# Nanobody variants against a Bacteroidales S24/S26 family peptidase

The target is an S24/S26 family peptidase from Bacteroidales: MAVREIPNNMFFTNVKHIIDSGNSVELRIKGTSMYPTLLNGKHKVVLIPYQKQYLQVGSIALFEYENKYILHRLKLVNGNQLVFQGDNLPSVREHVEEGNIVGIVEYIISPDGKITDCKKRRFFIKSKLWLPICQRYLWFIRKMKCFFIKAFAYKNQKGWNKE

The starting nanobody, numbered sequentially along its chain, is: EVKLVESGGGLVQPGGSLRLSCAASGFTFSRNLMGWYRQTPGKQRDLVADILNNGSTRYGDSVKGRFTISRDNTKNTVYLQMNSLKPEDTAVYYCAAFPLSLDQKIYWGQGTQVTVSS

Modelled complex:
């Protein structure tokens, strides 16, 4: 018997089947689109079936969008459309219909084993207050790094030209 | 160590029947999505059928009504009853286990050849 890599579509189709059958599923996070809330390869989430009362602004959900499966945060409701965005993706938003929701994140499991209940008011307050501060800090850090990288590249180019 | 052993493949005439079996060990069988996939050369593996611990099933469109998946949690075995076989069902059939809360991997058997030919 051999363990083989699974294509993303096959993996998430299986996740959808499990959730549509009324079960929860635990997923390890892959990707950086939810940084700093969810760390690539370190955090896990527990997904449960979609229920309208559990989905509110600030919730994190798995949804189908443009033939992909995406796990992002609900940012606003615009009429019949739900607008999602990754915590690390300030310029990209997804406009999603309710029927495309695969599952809602009930729990976040941190690398140290701490469990965050995503149904608690504290979770939503933290996402409203602390996340924007973290995002602005990260934006500033990236700006400073880009500045220093450009300055270092200019210094190296000037030294290279001297020869 | 996860182990999946398929059996029951072979040559059969069109309209015939076969029953595939997959014996599983090395994991908690009753808490897994178990399934059968098939592959022809040069193509991706396609879902044939899968079954959850609660008995919920899913079938590929081309096999609905002809194939039946079942599981026996006491024997850690999943079955695929294939009836009314057609030449287009010819493929290597793989048993698969998808753990609900493990490392996001599918575990595969080695595969068993099913050939539907006159």
């Amino acid at each position: 018997m051999a363990v083989r890599e699974i294509p993303n579509n096959m993996f998430f189709t299986n996740v959808k089947h499990i959730i549509d059958s009324g079960n929860s599923v635990e997923l390890r996070i892959k990707g950086t689109s939810m940084y700093p809330t969810l760390l690539n390869g370190k955090h896990k989430v527990v997904l449960i079936p979609y229920q309208k009362q559990y989905l509110q602004v600030g919730s994190i959900a798995l949804f189908e969008y443009e033939n992909k499966y995406i796990l992002h945060r609900l940012k606003l409701v615009n009429g019949n459309q739900l607008v999602f965005q990754g915590d690390n993706l300030p310029s990209v938003r997804e406009h999603v219909e309710e029927g495309n929701i695969v599952g809602i994140v009930e729990y976040i499991i941190s690398p140290d084993g701490k469990i965050t209940d995503c149904k608690k008011r504290r979770f939503f307050i933290k996402s409203k207050l602390w996340l924007p501060i973290c995002q602005r800090y990260l934006w500033f850090i990236r700006k400073m790094k880009c500045f220093f990288i450009k300055a270092f590249a200019y210094k190296n180019q000037k030294g290279w030209n001297k020869e | 160590e996860v182990k999946l052993v398929e059996s029951g493949g072979g040559l059969v005439q069109p309209g015939g029947s076969l029953r595939l079996s997959c014996a599983a060990s090395g994991f908690t069988f009753s808490r897994n999505l178990m399934g059968w996939y098939r592959q022809t050369p040069g193509k991706q593996r396609d879902l044939v059928a899968d079954i959850l611990n609660n008995g919920s099933t899913r079938y590929g469109d081309s096999v609905k009504g002809r194939f039946t998946i079942s599981r026996d949690n006491t024997k850690n075995t999943v079955y695929l009853q294939m009836n009314s076989l057609k030449p287009e069902d010819t493929a290597v059939y793989y048993c698969a286990a998808f753990p609900l809360s493990l490392d996001q991997k599918i575990y595969w058997g080695q595969g068993t050849q099913v050939t539907v030919s006159s």

All structures and binding changes here come from prediction, not measurement.

## 1. L52T and F98T

Carrying L52T and F98T, the nanobody is predicted to bind more strongly than the starting design. In CDR3, Thr98 keeps phenylalanine's contacts with target Phe11 and Asn14 and adds a hydrogen bond to Asn14. In CDR2, Thr52 trades target Ile18 for Ser21. Small polar side chains may suit this partly polar helix, though neither substitution is tested alone. This variant becomes the parent sequence.

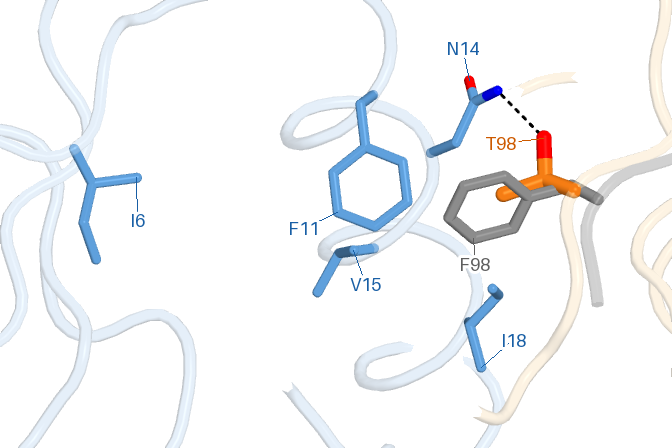
F98T near target Phe11, Asn14 and Ile18, with the old side chain gray, the new one orange and target residues blue. In every panel, a dashed line is a polar contact in that particular model; the description keeps to bonds found in a majority of the models.

## 2. N53S and N54T

Once N53S and N54T are made, the binder is expected to grip about as tightly as the parent sequence. The hydrogen bond to target Asn23 passes from binder position 53 to 54, which may cushion the change, although bonds to target Ser21 and Asn14 are lost. Neither substitution is kept.

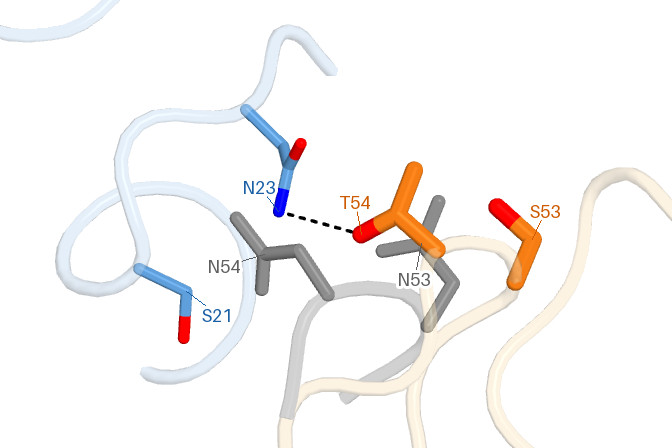
N53S and N54T beside target Ser21 and Asn23.

## 3. L33V and T98N

The model estimates that L33V with T98N diminishes binding. Both positions keep their packing partners, but target Asn14 loses its hydrogen bonds to binder residue 98 and Tyr37. Polarity alone is apparently not enough at 98, where the placement of threonine's hydroxyl may matter. The parent sequence stays.

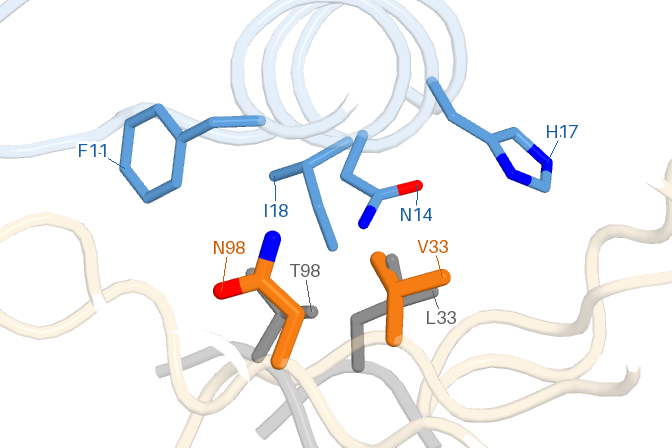
L33V and T98N with target Phe11, Asn14, His17 and Ile18.

## 4. L100M and K105Y

For L100M with K105Y, the predicted verdict is a gain. Met100 retains the contact with target Ile18 and the backbone bond to Glu26, and its longer, flexible chain also reaches Asn23. Tyr105 rests against target Arg4, whereas lysine only grazed Phe11. Either added contact could contribute, and both substitutions join the parent sequence.

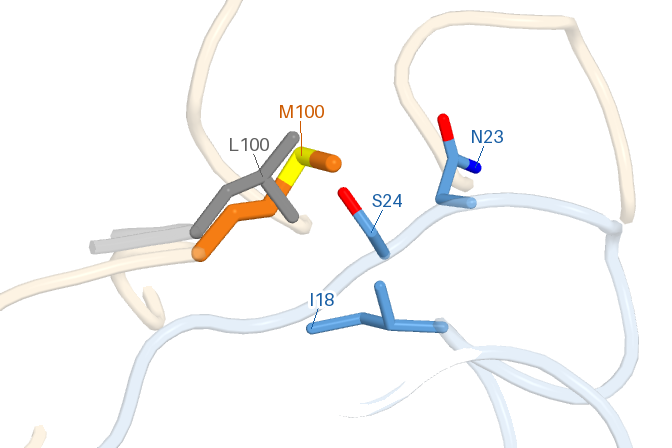
L100M near target Ile18, Asn23 and Ser24.

## 5. S56H and L102G

If I had to sum up the prediction for S56H with L102G, it would be "much better". Leu102 only brushed target Glu26 and Arg28, while Gly102 forms backbone hydrogen bonds with both. Glycine's conformational freedom plausibly lets CDR3 lie along this strand. His56 stays against target Ser21 but loses serine's bonds to His17, so glycine looks the likelier contributor, though this pair cannot settle it. Both are carried forward.

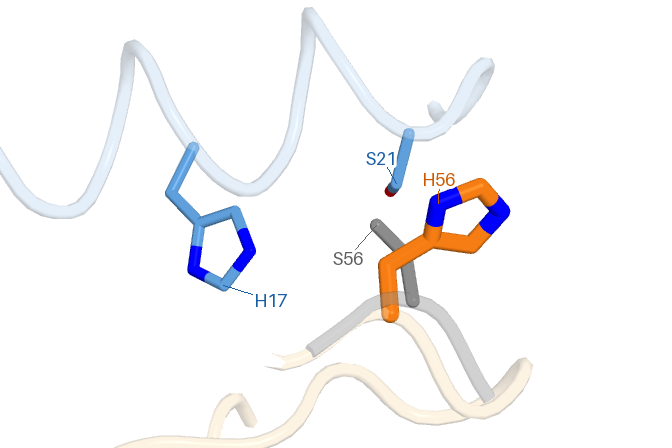
S56H beside target His17 and Ser21.

## 6. S101R and Y105V

The S101R and Y105V pair is neutral for predicted binding. Arg101 replaces a hydrogen bond to target Glu26 with a salt bridge, perhaps an even trade once the charges shed water. Tyr105 now only skims the target in the parent sequence, and valine does likewise. Neither is adopted.

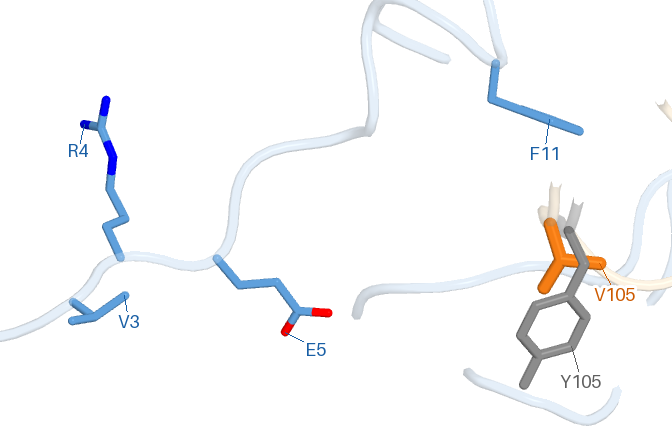
Y105V near target Val3, Arg4, Glu5 and Phe11.

## 7. Y105K and I106Y

With Y105K and I106Y, the nanobody is predicted to be a weaker binder than the parent sequence. Lys105 picks up target Val3, while Tyr106 exchanges target Phe11 for Ile6. Binder Trp108 also loses target Met10, suggesting that the larger ring at 106 disturbs this hydrophobic patch. The pair is dropped.

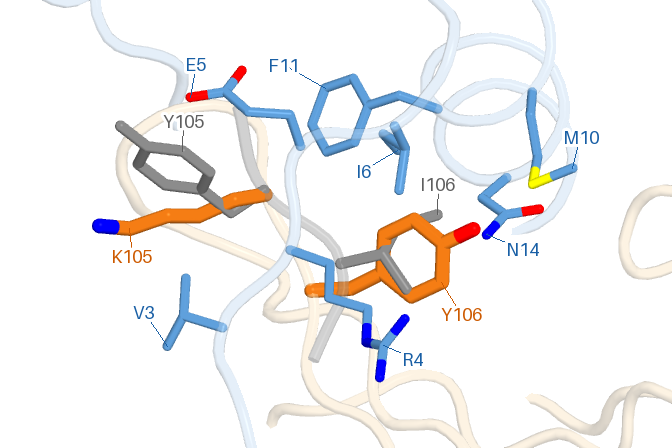
Y105K and I106Y with target Val3, Ile6, Met10 and Phe11.

## 8. T98L and Q104M

Once T98L and Q104M are in place, the modelled grip is far looser. Both side chains keep the same packing partners, but Leu98 cannot hydrogen-bond to target Asn14, and Met104 loses glutamine's bond to the target Arg28 backbone. Packing alone seems a poor replacement for these polar links, and the parent sequence stands.

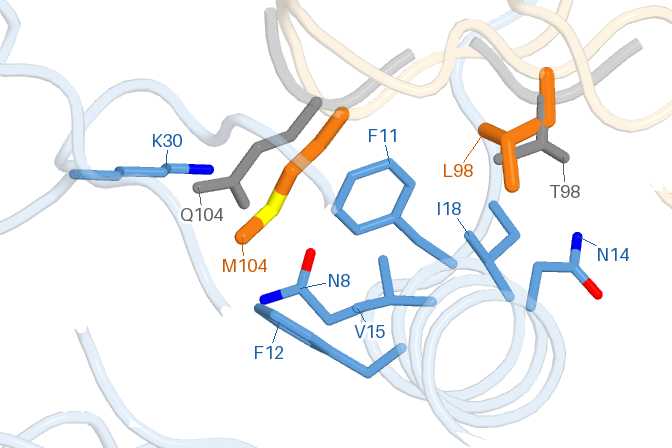
T98L and Q104M among target Phe11, Phe12, Asn14 and Lys30.

## 9. T52H and R58H

By the model's estimate, T52H with R58H reduces binding. His52 gains a hydrogen bond to target Asn23, but binder Asn53 and Met100 lose their hold on that residue. His58 still meets target His17, yet appears too short to make arginine's bonds to Asn14 and the Thr13 backbone. Neither is retained.

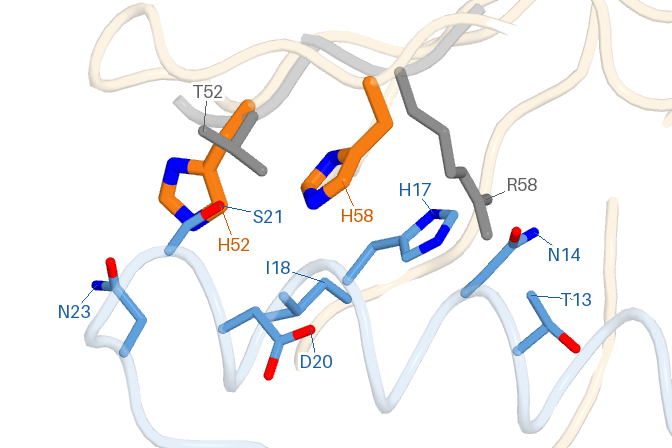
T52H and R58H along target Thr13, Asn14, His17 and Asn23.

## 10. Q104Y and I106E

On Q104Y with I106E, the computed verdict is a large loss. Tyr104 preserves glutamine's contacts and adds a backbone bond to target Ile6. Glu106 gains a backbone bond to target Arg4 but leaves Met10 and Phe11, while binder Tyr37 loses target Met10 and Asn14. A carboxylate probably fits badly in this oily patch. The variant is set aside.

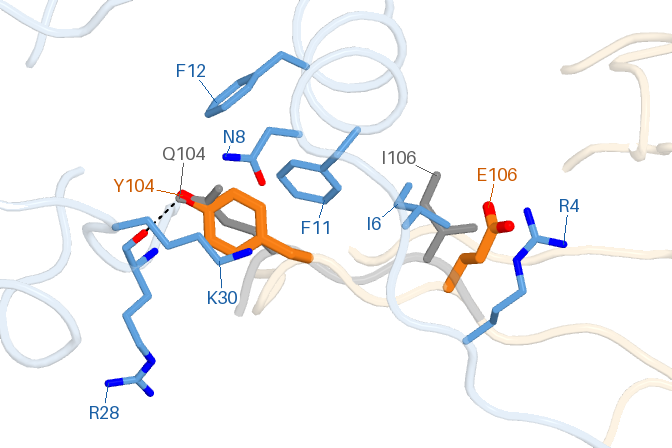
Q104Y and I106E with target Arg4, Ile6, Phe11 and Arg28.

## 11. T52L and Q104L

In a word, the prediction for T52L with Q104L is "worse". Leu52 touches target Ile18 instead of His17 and Ser21. Leu104 finds target Pro7 and Leu27 but gives up Phe12 and the Arg28 backbone bond. The new hydrophobic contacts seemingly fail to compensate, so the parent sequence is unchanged.

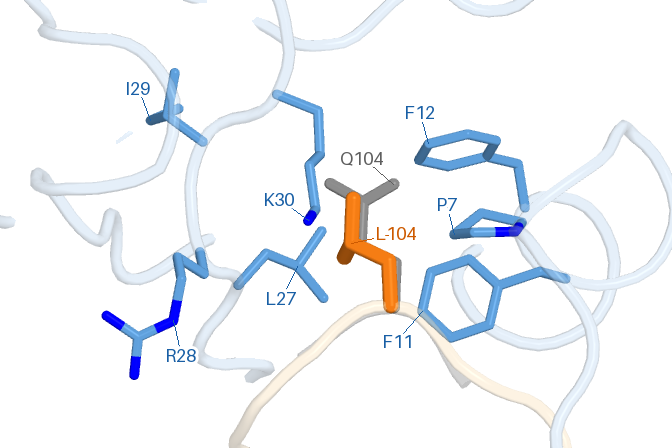
Q104L near target Pro7, Phe11, Leu27 and Arg28.

## 12. T98F and Q104F

The T98F and Q104F pair badly hurts predicted binding. Phe98 reaches more of the target, adding Ile6, Val15 and Ile18. However, target Asn14 loses its hydrogen bonds to binder positions 98 and 37, and the target Arg28 backbone loses those to 104 and 102. Bulk appears to come at the expense of the polar network. Both are discarded.

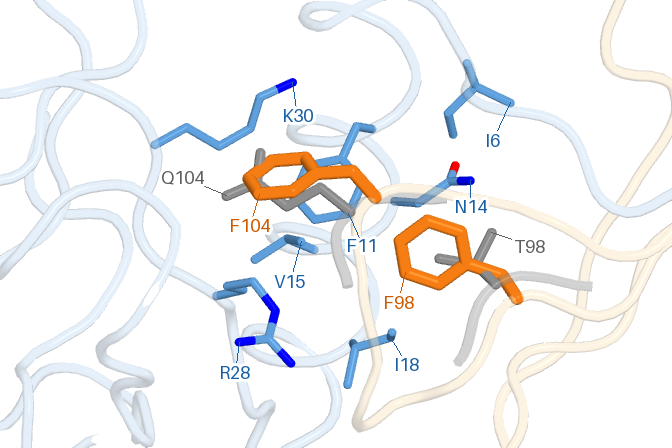
T98F and Q104F with target Phe11, Asn14, Ile18 and Arg28.

## 13. H56S and Y105P

Carrying H56S and Y105P, the nanobody is expected to bind more weakly. Ser56 regains its bonds to target His17 and Pro105 contacts target Phe11, but binder Gly102 no longer pairs with the target strand. Proline's constrained backbone may reshape CDR3, although a cost from losing His56 cannot be excluded. The parent sequence remains.

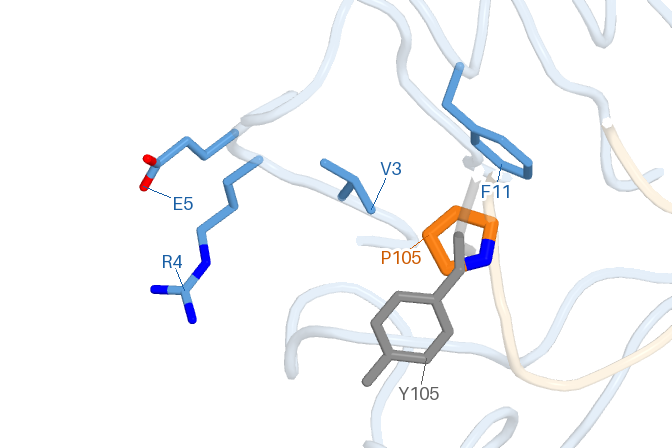
Y105P beside target Val3, Arg4, Glu5 and Phe11.

## 14. G102E and D103P

After G102E and D103P, the binder is predicted to hold the target far more loosely. Glu102 abandons the strand pairing for a salt bridge with target Lys44. Pro103 loses aspartate's salt bridge to target Arg28 and settles against Phe11, Val15, Val25 and Leu27. The binder seems to shift, since its Tyr37 and Thr98 also lose their bonds to target Asn14. Neither substitution is kept.

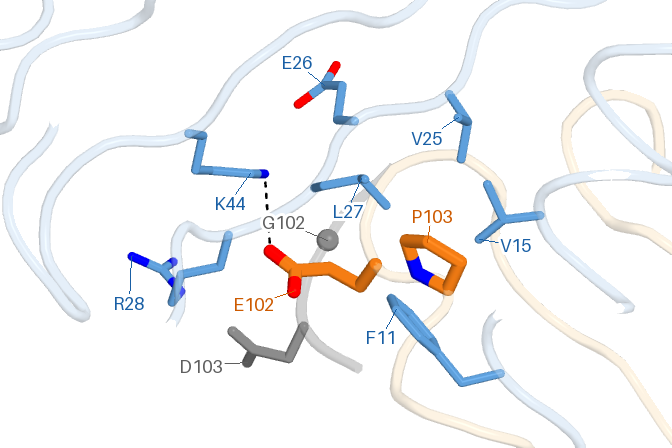
G102E and D103P, with the old binder overlaid on the new pose, near target Phe11, Glu26, Arg28 and Lys44.

## 15. M100K and D103E

The model estimates that M100K with D103E weakens binding. Lys100 keeps methionine's contacts and adds a hydrogen bond to target Asn23, while Glu103 maintains the salt bridge to target Arg28. The contacts do not explain this result. The parent sequence stays.

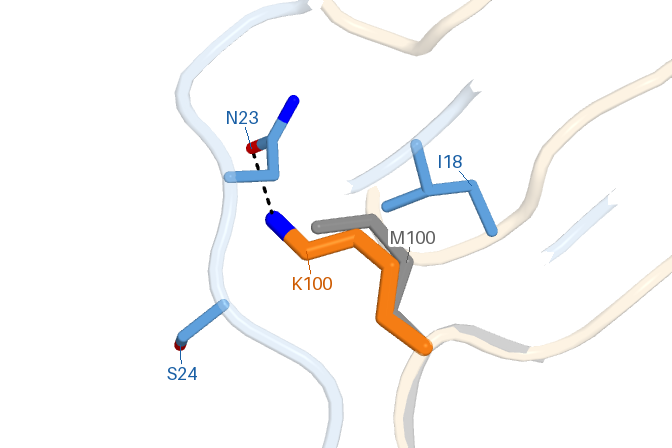
M100K near target Ile18, Asn23 and Ser24.

## 16. T52N and D103W

For T52N with D103W, the predicted verdict is a loss. Asn52 hydrogen-bonds to target Ser21 but leaves His17. Trp103 hardly meets the target, and both the salt bridge to target Arg28 and binder Gly102's strand pairing disappear. The charge at 103 may help hold the loop in place. The pair is not carried forward.

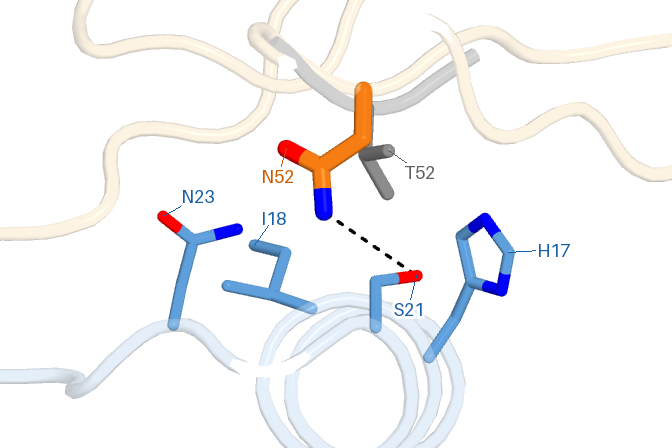
T52N beside target His17, Ile18, Ser21 and Asn23.

## 17. L33Q and D103M

My one-word summary of the prediction for L33Q with D103M is "worse". In CDR1, Gln33 exchanges packing against target Asn14 for a hydrogen bond to His17. Met103 cannot form the salt bridge to target Arg28, and binder Gly102 again loses its backbone bonds, supporting an anchoring role for Asp103. Neither is adopted.

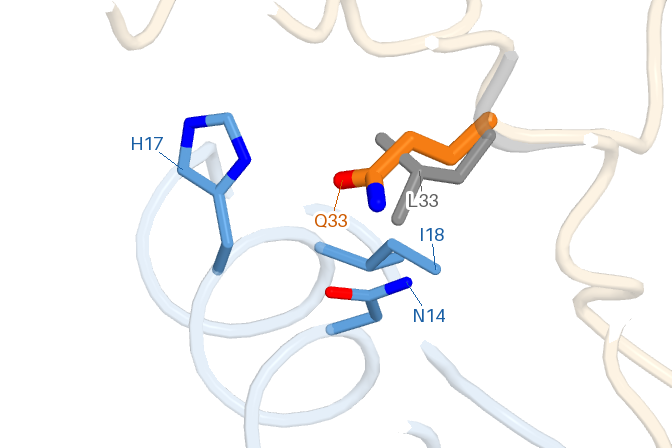
L33Q with target Asn14, His17 and Ile18.

## What the predictions favor

The best design is variant 5, which combines L52T, S56H, F98T, L100M, L102G and K105Y. It has a confidently modelled interface and is predicted to bind far better than the start.

Its sequence is: EVKLVESGGGLVQPGGSLRLSCAASGFTFSRNLMGWYRQTPGKQRDLVADITNNGHTRYGDSVKGRFTISRDNTKNTVYLQMNSLKPEDTAVYYCAATPMSGDQYIYWGQGTQVTVSS

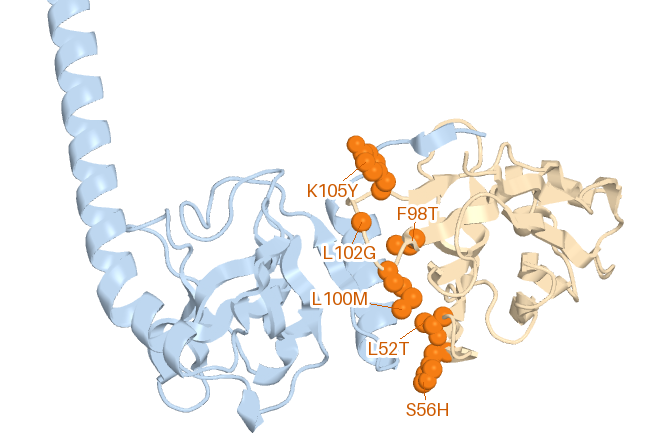
The final complex, with the target pale blue, the binder pale orange and side chains that differ from the start as orange spheres.

Because substitutions come in pairs, preferences at single positions are inferences. Along the target helix, the predictions favor compact threonines at binder positions 52 and 98, with Thr98, Tyr37 and Arg58 all hydrogen-bonding to target Asn14. Moderately sized hydrophobic side chains cover the neighboring surface: Leu33 and Met100 on target Ile18, and Ile106 on target Met10 and Phe11.

Along the target strand, they favor Gly102 for backbone pairing with target Glu26 and Arg28, Asp103 for the salt bridge to that arginine, and Gln104 for a hydrogen bond to its backbone. Binder positions 53, 54, 101 and 105 tolerate some variation.

The predictions argue against larger or purely hydrophobic residues at binder positions 52 and 98, nonpolar replacements at 103 and 104, proline at 105, and a charge or large ring at 106. Extra packing is not expected to pay when it costs the hydrogen bonds to target Asn14 or the strand.